Side-chain choices for a nanobody against a peptidylprolyl isomerase

How can a binder cover a water-shy surface while also satisfying the polar groups around it? This site on a peptidylprolyl isomerase sets aromatic and aliphatic side chains, carried largely on strands and loops, beside arginine, aspartate and glutamine. Burying the first kind is generally favorable, while burying the second without partners is costly.

Target sequence: MSAPATTQIEILQEGSGARPNVGDLVTIHYTGTLENGKKFDSSRDRGKPFQCTIGVGQVIKGWDTAIPQLTVGSRSKLTIPGHEAYGPRGFPGLIPPNATLIFDVELLGVN

Starting nanobody sequence: QVQLVETGGGLVQPGGSLRLSCTASGFPLSNFAMNWVRQAPGKGLEWLSGIFKLLGIEWYADSVKGRFTISRDNAKNTLYLQMNSLQPDDTAVYFCAKGIYAYLDGSGNITGFDYWGQGTQVTVSS

Co-folded model of the target and the binder:
């Protein structure tokens, strides 16, 4: 048993700020790992937060569905099944086909 | 009103090079995952390369890695595929496509992209 049917959110620390709406600019620190714990990406390694417009297909489906449910200031763990991430293509050598991805997400700001 | 238009195809000799262009209208392509896909005669769709926002990377199928280079010009809202060392089995219709991921449909064709162009023919022949 491994992959969930849809993206799962575990709140590690609640924030006190607003939740993003679809179309908002979000500012996020994240670390992404495979189920075996291997890191494939982190904004913290670059020393700079990641920004995107949420809910509009700029990022994987699991982010577009989960991030609007978070509050500014929160820290959460997202478990994202492959069909809401990078699917059967993956990124050979980095992310296997249909891989479930684990993201530690800190929502730093909205707009 | 979203439209993707591929140009730059043609006839080229083995070992030759071509650069394909895909001009987008209706959205700024720099904000979205963009891809090149091809369909050889009598075959299904094959994903070749993509450029992605979240990871900030360009990625390639093994069949074209080292020979093809994806790039874009944000001012012209245009995606490019530079193809070098072309061989007869690169003969195909080449499409650009908008979307993050792809899956196989019930017929075994790669699908799941939001929008596709009409394609441009590349023929590699002596």
């Amino acid at each position: 048993m491994s992959a969930p049917a849809t993206t799962q959110i575990e709140i590690l620390q609640e924030g006190s700020g607003a939740r993003p709406n679809v179309g908002d600019l979000v500012t996020i620190h994240y670390t992404g790992t495979l189920e075996n714990g291997k890191k494939f990406d982190s904004s913290r390694d670059r020393g700079k937060p990641f920004q995107c417009t949420i809910g509009v297909g700029q990022v994987i489906k699991g982010w577009d569905t989960a991030i609007p449910q978070l509050t500014v200031g929160s820290r959460s763990k997202l478990t994202i099944p492959g069909h809401e991430a990078y699917g059967p293509r993956g990124f050979p050598g980095l992310i296997p086909p249909n891989a479930t991805l684990i993201f530690d997400v800190e929502l730093l700001g909205v707009n | 009103q979203v439209q993707l238009v591929e140009t730059g195809g043609g006839l080229v000799q083995p070992g030759g090079s071509l650069r394909l262009s895909c001009t987008a209208s209706g959205f700024p392509l720099s904000n979205f995952a963009m891809n090149w896909v091809r369909q050889a005669p009598g075959k299904g769709l094959e994903w070749l390369s993509g450029i992605f926002k979240l990871l900030g990377i360009e990625w390639y199928a093994d069949s074209v890695k080292g020979r093809f280079t994806i790039s874009r010009d944000n001012a012209k809202n245009t995606l490019y595929l530079q193809m070098n060392s072309l061989q007869p089995d690169d003969t195909a219709v080449y499409f650009c496509a908008k979307g993050i991921y792809a899956y196989l449909d019930g017929s075994g064709n790669i699908t799941g992209f939001d929008y596709w162009g009409q394609g441009t023919q590349v023929t590699v022949s002596s």

All structures and outcomes here are computed rather than measured, with each change in binding reflecting how a model judges that variant's interface. Numbering runs sequentially along each chain, without an antibody scheme. Each round mutates the parent sequence, meaning the best nanobody so far.

Round 1. What does I100L, in the binder's CDR3 loop, do to binding? Prediction: the mutation is expected to impair it. Binder I100 rests against target V59, I60 and Y86 and makes a backbone hydrogen bond to target R89, whereas the leucine variant cannot be placed reliably. The two side chains are equal in size, so the position of the branch may matter. I100 stays.

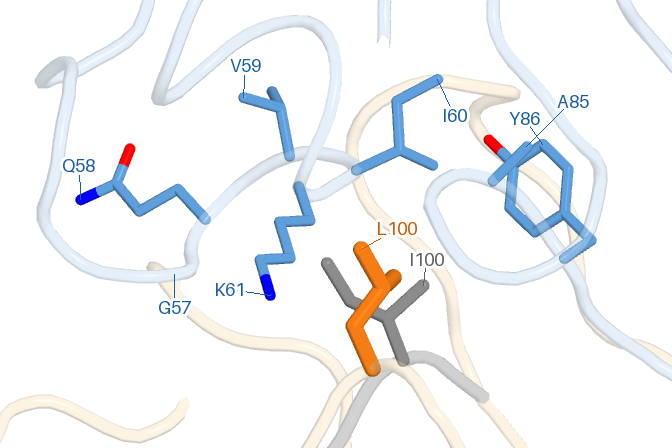
I100L near target V59, I60 and Y86, with the old side chain in gray, the new one in orange and target residues in blue. Throughout, dashed lines are the polar contacts of just the one model drawn; the text follows the consensus of the predictions, so the two can differ.

Round 2. How does N35Y/L54G, spanning CDR1 and CDR2, fare? Prediction: the pair is severely damaging and is dropped. Binder N35 only grazes target R89, but binder L54 nestles among target Y30, F50, V59, I60 and W63, its backbone hydrogen-bonded to Y30. No dependable complex emerges for the variant. Glycine plausibly leaves that hydrophobic pocket empty, although the bulky new tyrosine could also contribute.

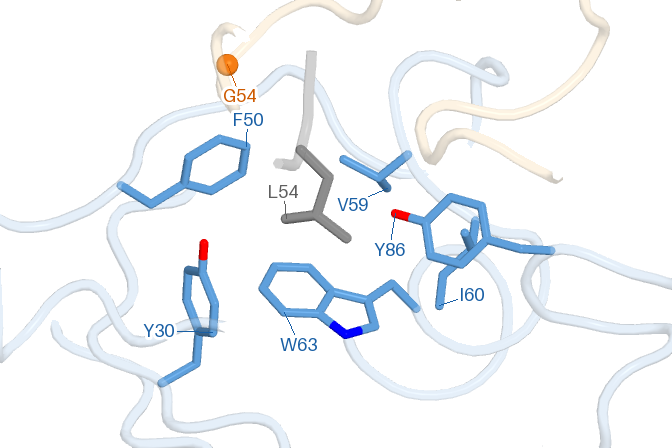
L54G, with the variant laid onto the parent's pose, among target Y30, F50, V59, I60 and W63.

Round 3. What follows from K53R, which exchanges one positive side chain for another in CDR2? Prediction: it is tolerated, with binding about unchanged. Lysine lies against target C52 and Q58. Arginine keeps these contacts, reaches target F50, and hydrogen-bonds to target Q58 and the backbone of Q51. The extra contacts bring no clear modelled benefit, so the parent sequence keeps K53.

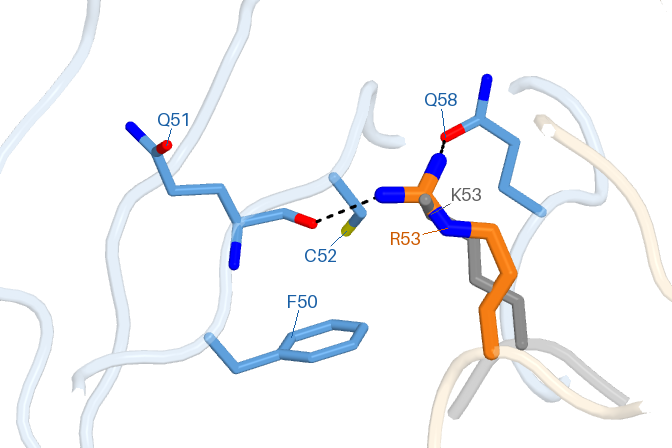
K53R beside target F50, Q51, C52 and Q58.

Round 4. F32Y adds a hydroxyl to a CDR1 ring. What is the effect? Prediction: the mutation improves binding, and Y32 enters the parent sequence. Both rings lie against target G57 and Q58, so the contacts do not explain the gain. A more polar ring may simply suit this stretch of target loop.

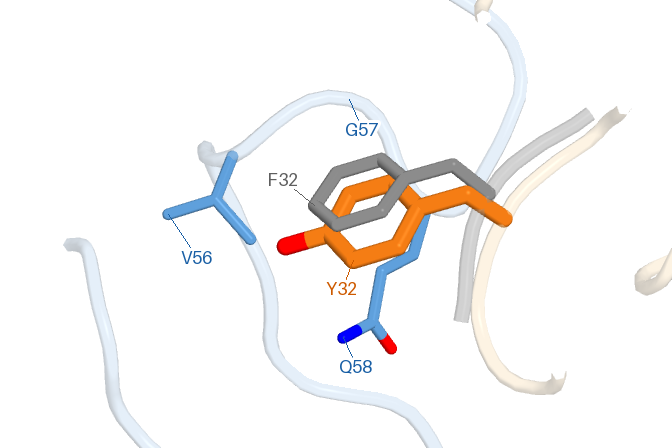
F32Y beside target V56, G57 and Q58.

Round 5. How does I100H in CDR3 compare with the parent sequence? Prediction: binding is essentially level. Histidine covers target V59, I60 and Y86 just as isoleucine does. The variant also shows a backbone hydrogen bond to target R89, absent from the current parent's model, and a bond from binder W59 to the backbone of target P92. A compact polar ring apparently fits without offering an advantage, and I100 is retained.

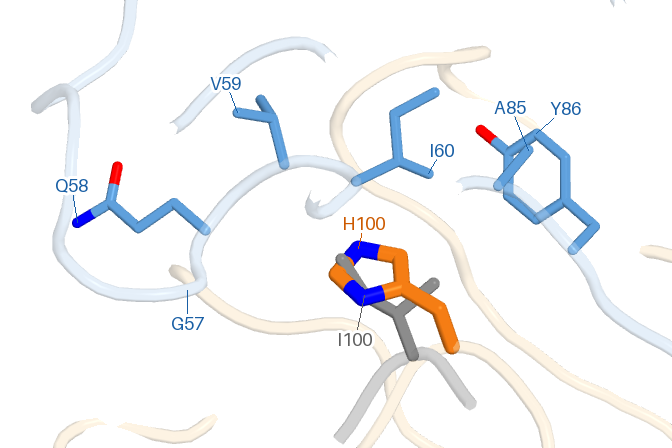
I100H with target V59, I60, A85 and Y86.

Round 6. What happens when A102P puts proline into CDR3? Prediction: binding is greatly impaired, and alanine stays. Binder A102 merely brushes target R89, yet the proline variant has no convincing bound arrangement. Proline restricts the backbone and removes its amide hydrogen, so a distorted loop is a likelier cause than the loss of that contact.

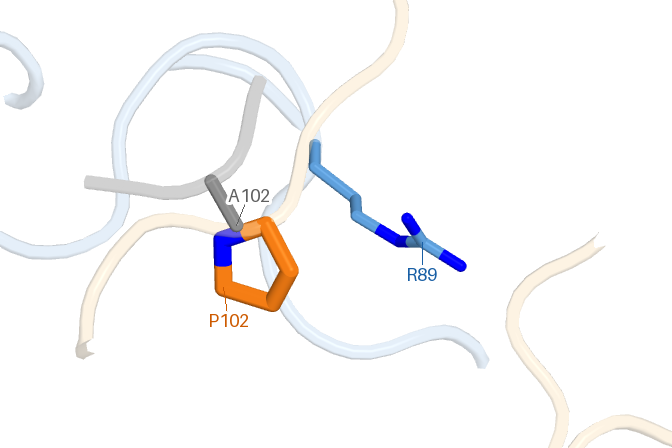
A102P next to target R89.

Round 7. What comes of F52Y/L55R, both in CDR2? Prediction: the combination is highly damaging and is set aside. In the parent, binder F52 leans on target F91, and binder L55 sits among target F40, D41, Y86 and F91. The variant's placement is uncertain. Even with target D41 nearby, a charge may be hard to bury among those rings, but the effects of the two mutations cannot be separated.

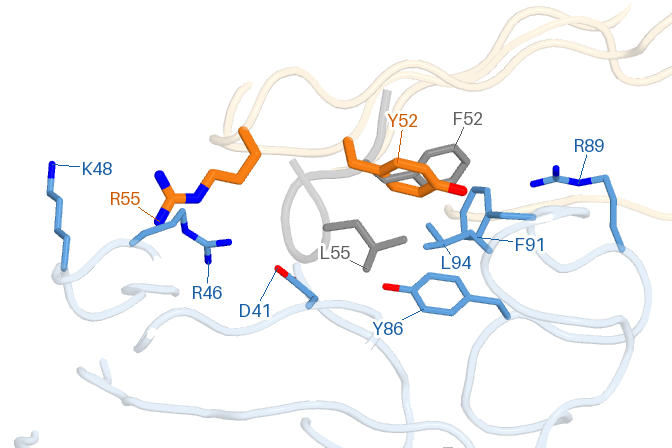
F52Y/L55R, laid onto the parent's pose, with target D41, R46, Y86, R89 and F91.

Round 8. How does binding respond to Y32E/L55W, in CDR1 and CDR2? Prediction: it is sharply impaired, so neither mutation is kept. The parent has Y32 against target G57 and Q58, and L55 against target F40, D41, Y86 and F91, while the variant yields no trustworthy complex. Tryptophan may be too large for the leucine's space, glutamate may be a poor substitute for a flat ring, or both.

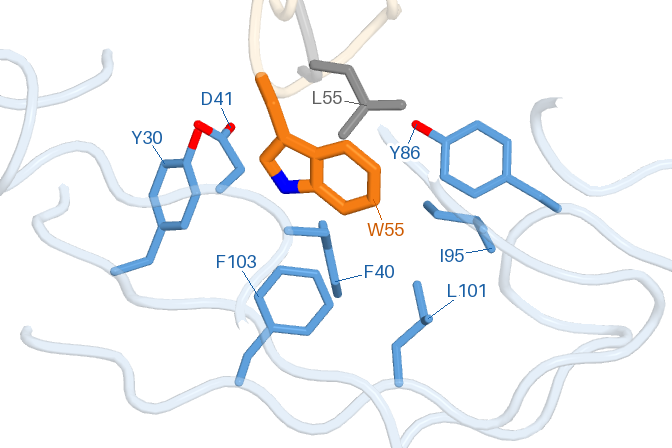
L55W among target Y30, F40, D41, Y86 and I95.

Round 9. Y103F takes a hydroxyl off a CDR3 ring. What is the effect? Prediction: the mutation is very damaging, and Y103 remains. The tyrosine lies against target P88, but with phenylalanine the binder's position is unresolved. Either ring should be able to meet a proline, so the contacts leave this result unexplained.

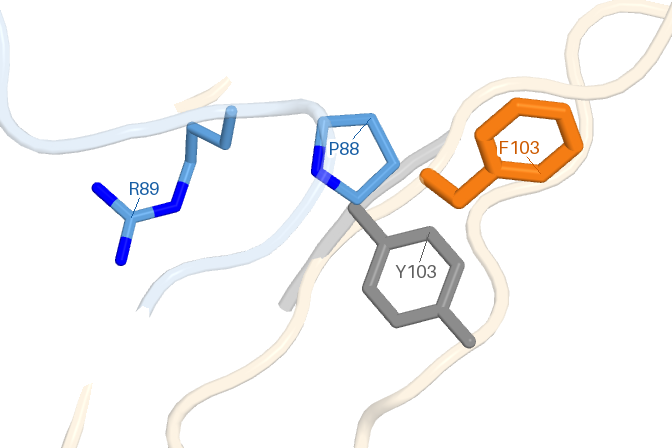
Y103F beside target P88 and R89.

Round 10. What does Y101G do in CDR3? Prediction: it strongly impairs binding and is discarded. Binder Y101 touches target A85 in the parent, and no reliable fit is found for the glycine variant. Removing the ring takes away packing surface and frees the backbone, which could unsettle the neighboring binder I100 as well.

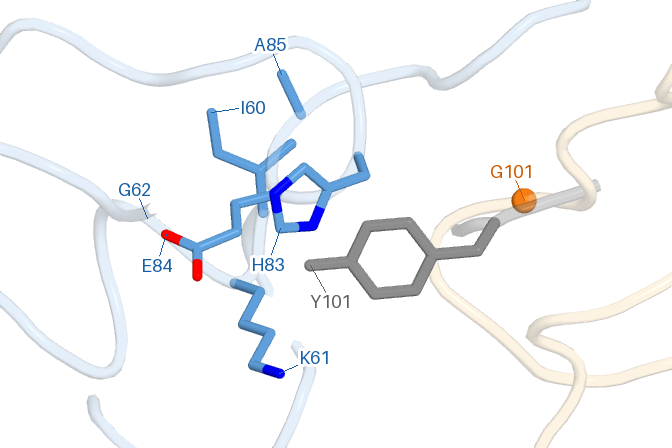
Y101G, laid onto the parent's pose, near target I60, H83, E84 and A85.

Round 11. How does N31Q/G56Q, spanning CDR1 and CDR2, fare? Prediction: the pair is highly advantageous, and both mutations join the parent sequence. Binder Q31 meets target Q58 as asparagine did. Binder G56 had no lasting contact, whereas Q56 lies against target R46 and hydrogen-bonds to it. Elsewhere, binder W59 gains a hydrogen bond to the backbone of target P92, and binder L54 loses its backbone bond to target Y30. An amide oxygen is a good acceptor for arginine, making Q56 a plausible contributor, but neither mutation is tested alone.

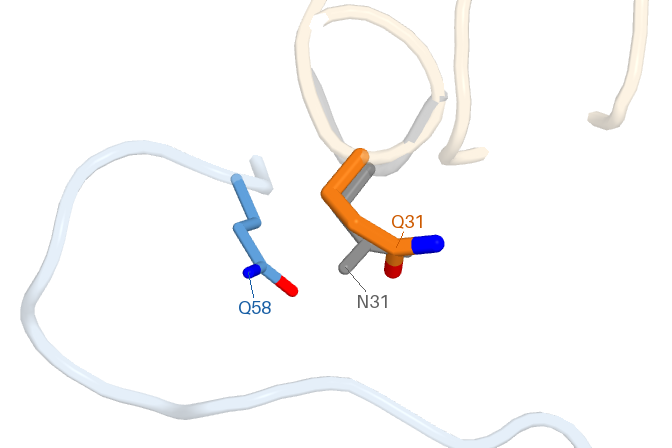
N31Q next to target Q58.

Round 12. What happens when N35P puts proline at the end of CDR1? Prediction: binding is badly impaired, so N35 is kept. The asparagine has only a glancing contact with target R89, and the variant cannot be positioned with confidence. This position normally lies in a strand of the nanobody fold, where proline could interrupt backbone hydrogen bonding.

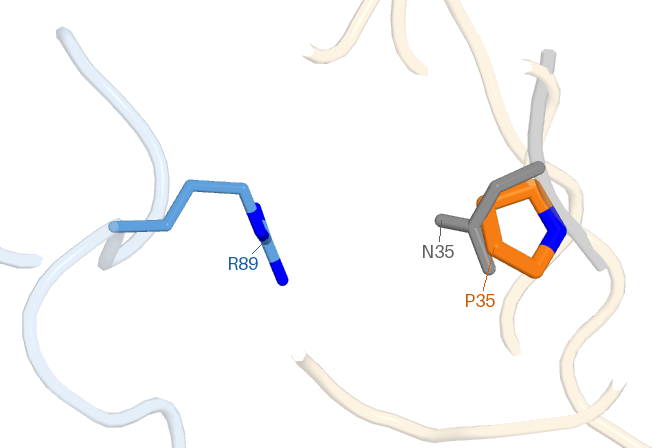
N35P near target R89.

Round 13. What follows from K53Y in CDR2? Prediction: the mutation is severely damaging, and lysine stays. Tyrosine preserves the contacts with target F50, C52 and Q58 and adds a hydrogen bond to the backbone of target Q51. Binder Q31 gains a bond to target Q58, while binder W59 loses its bond to target P92. These exchanges hardly account for so large a drop. Since arginine is tolerated, a flexible, positive side chain may be what suits this position.

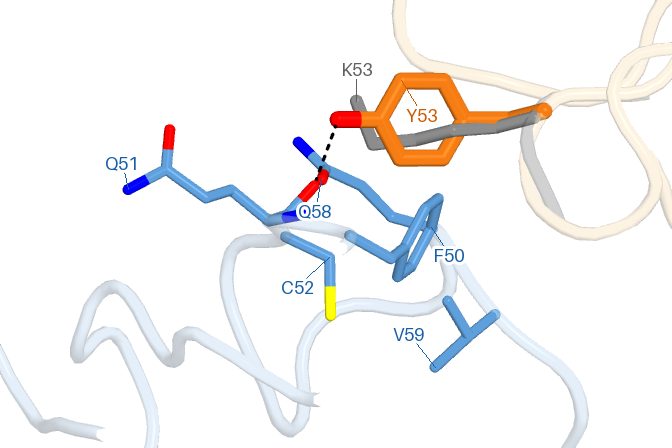
K53Y with target F50, Q51, C52 and Q58.

Round 14. How does L55N in CDR2 compare with the parent sequence? Prediction: it impairs binding heavily and is not adopted. Leucine fits among target F40, D41, Y86 and F91, whereas the asparagine variant has no well-defined binding mode. The side chains are broadly similar in shape, which suggests that this mostly aromatic pocket prefers a nonpolar occupant.

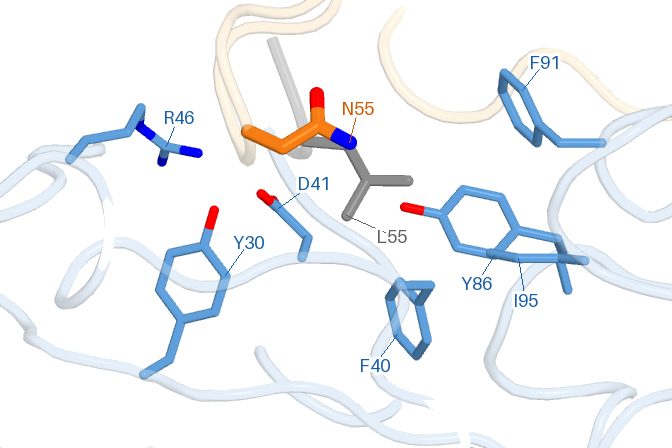
L55N among target F40, D41, Y86 and F91.

Round 15. I110D introduces a negative charge into CDR3. What is the effect? Prediction: the mutation is advantageous, and D110 is carried forward. Neither isoleucine nor aspartate makes a persistent contact with the target, so direct contacts offer no explanation. An influence on loop shape or overall charge is possible.

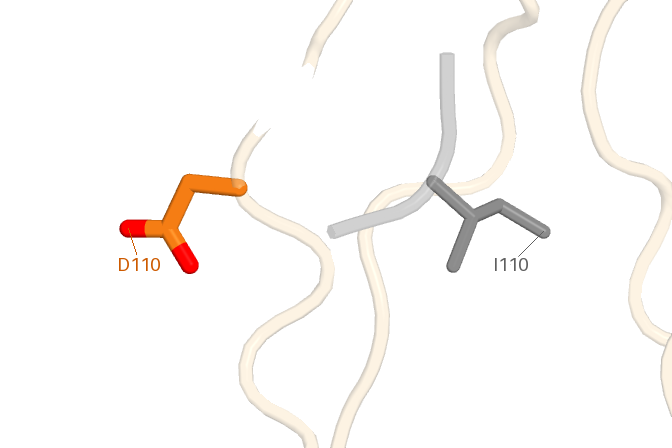
I110D, with the old binder laid onto the new pose and no target residue close enough to draw.

Round 16. What does Y103E do in CDR3? Prediction: it is tolerated, leaving binding much the same. Glutamate gives up the tyrosine's contact with target P88 and finds no regular partner, while binder Y101 gains contact with target A85. The ring therefore seems dispensable in this parent sequence, and round 9 cannot be read as a simple need for tyrosine. With no gain, Y103 stays.

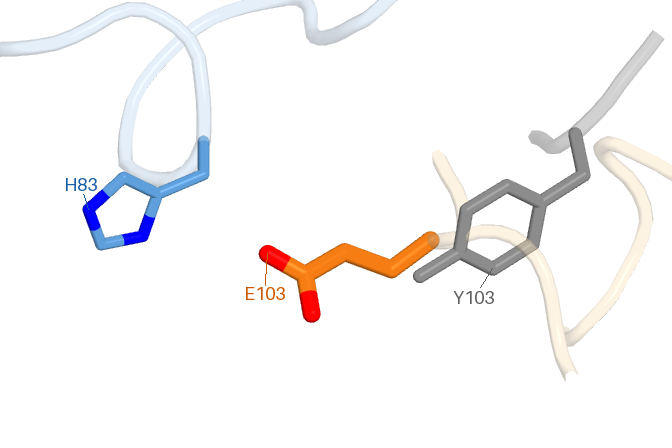
Y103E, with the old binder laid onto the new pose, near target H83.

Round 17. What comes of K53V/L104Y, in CDR2 and CDR3? Prediction: the pair is damaging and is left behind. Valine still touches target F50 but loses the lysine's contacts with target C52 and Q58. Binder L104 rests on target R89, whereas Y104 has no consistent partner. Binder Q31 gains a hydrogen bond to target Q58, but lost packing at either mutated position may outweigh it.

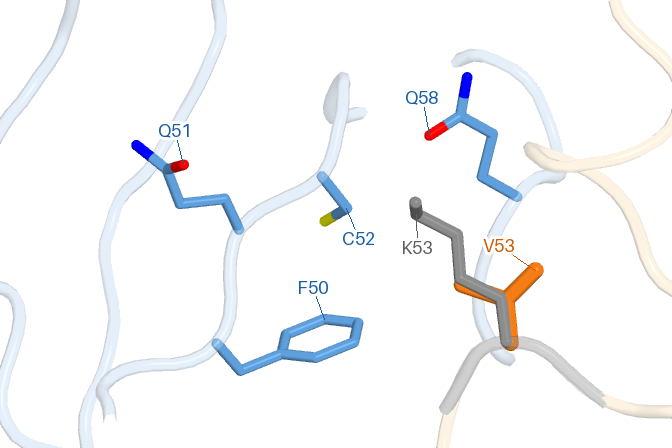
K53V beside target F50, Q51, C52 and Q58.

Round 18. How does binding respond to I100F/A102G, both in CDR3? Prediction: it is impaired, and the parent sequence stands. Phenylalanine keeps target V59 and I60 and the backbone bond to target R89, but trades target Y86 for G57 and Q58. Binder G102 skims target P88 and R89 as alanine did, and now G87 too. The larger ring may sit less well, or glycine may loosen the loop.

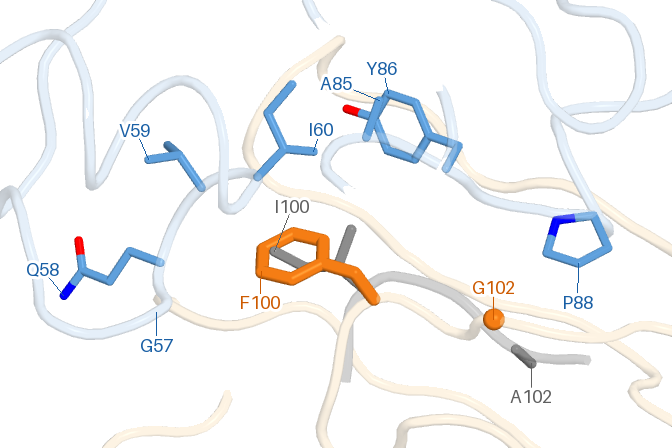
I100F/A102G with target G57, Q58, V59, I60, Y86 and P88.

Round 19. How does F52W/L54Y, within CDR2, fare? Prediction: the combination is strongly damaging, and neither mutation is kept. Binder F52 lies against target R89 and F91, and binder L54 occupies the pocket formed by target Y30, F50, V59, I60 and W63. The variant settles into no credible complex. Both replacements add bulk, so crowding at either site is a reasonable inference.

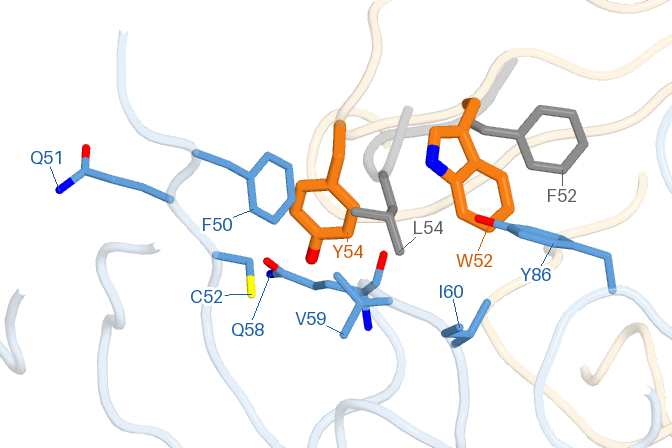
F52W/L54Y, laid onto the parent's pose, near target F50, V59, I60 and Y86.

The best design of the series carries N31Q/F32Y/G56Q/I110D. It is predicted to bind far better than the starting nanobody, and its interface is modelled with confidence.

Final sequence: QVQLVETGGGLVQPGGSLRLSCTASGFPLSQYAMNWVRQAPGKGLEWLSGIFKLLQIEWYADSVKGRFTISRDNAKNTLYLQMNSLQPDDTAVYFCAKGIYAYLDGSGNDTGFDYWGQGTQVTVSS

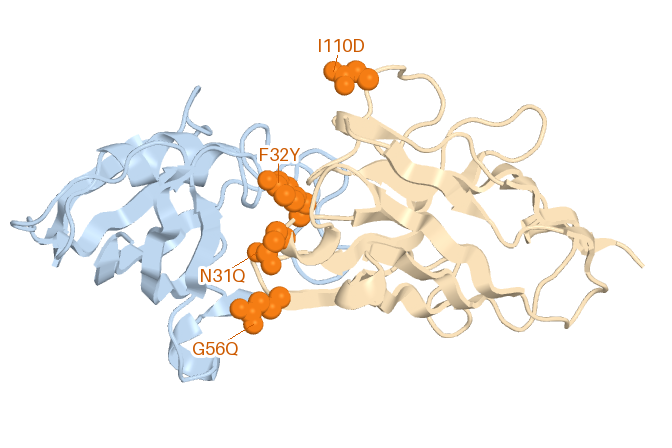
The whole final complex, with the target in pale blue, the binder in pale orange and the side chains that differ from the start as orange spheres.

What, then, does this target want from a binder? The predictions favor a hydrophobic CDR2 center with side chains of moderate size: L54 against target Y30, F50, V59, I60 and W63, and L55 against target F40, D41, Y86 and F91. Binder F52, I57 and W59 gather around target F91, while framework W47 and CDR3 L104 meet target R89. At binder position 100, isoleucine or histidine covers target V59, I60 and Y86, and the ring of binder Y101 lies along target Y86, G87 and P88.

Around that center, the predictions favor more polar binder residues: tyrosine at 32 by target G57 and Q58, lysine or arginine at 53, and aspartate at 110, away from direct contact. Glutamines at 31 and 56 are favored as a pair, with the latter reaching target R46.

The models argue against proline at binder positions 35 and 102, tyrosine at 53, asparagine at 55, leucine at 100 and glycine at 101. Position 103 gives no simple rule, accepting glutamate but not phenylalanine. Shrinking L54, enlarging F52 or either CDR2 leucine, and placing a charge at 55 also look unfavorable, though that evidence comes only from paired mutations.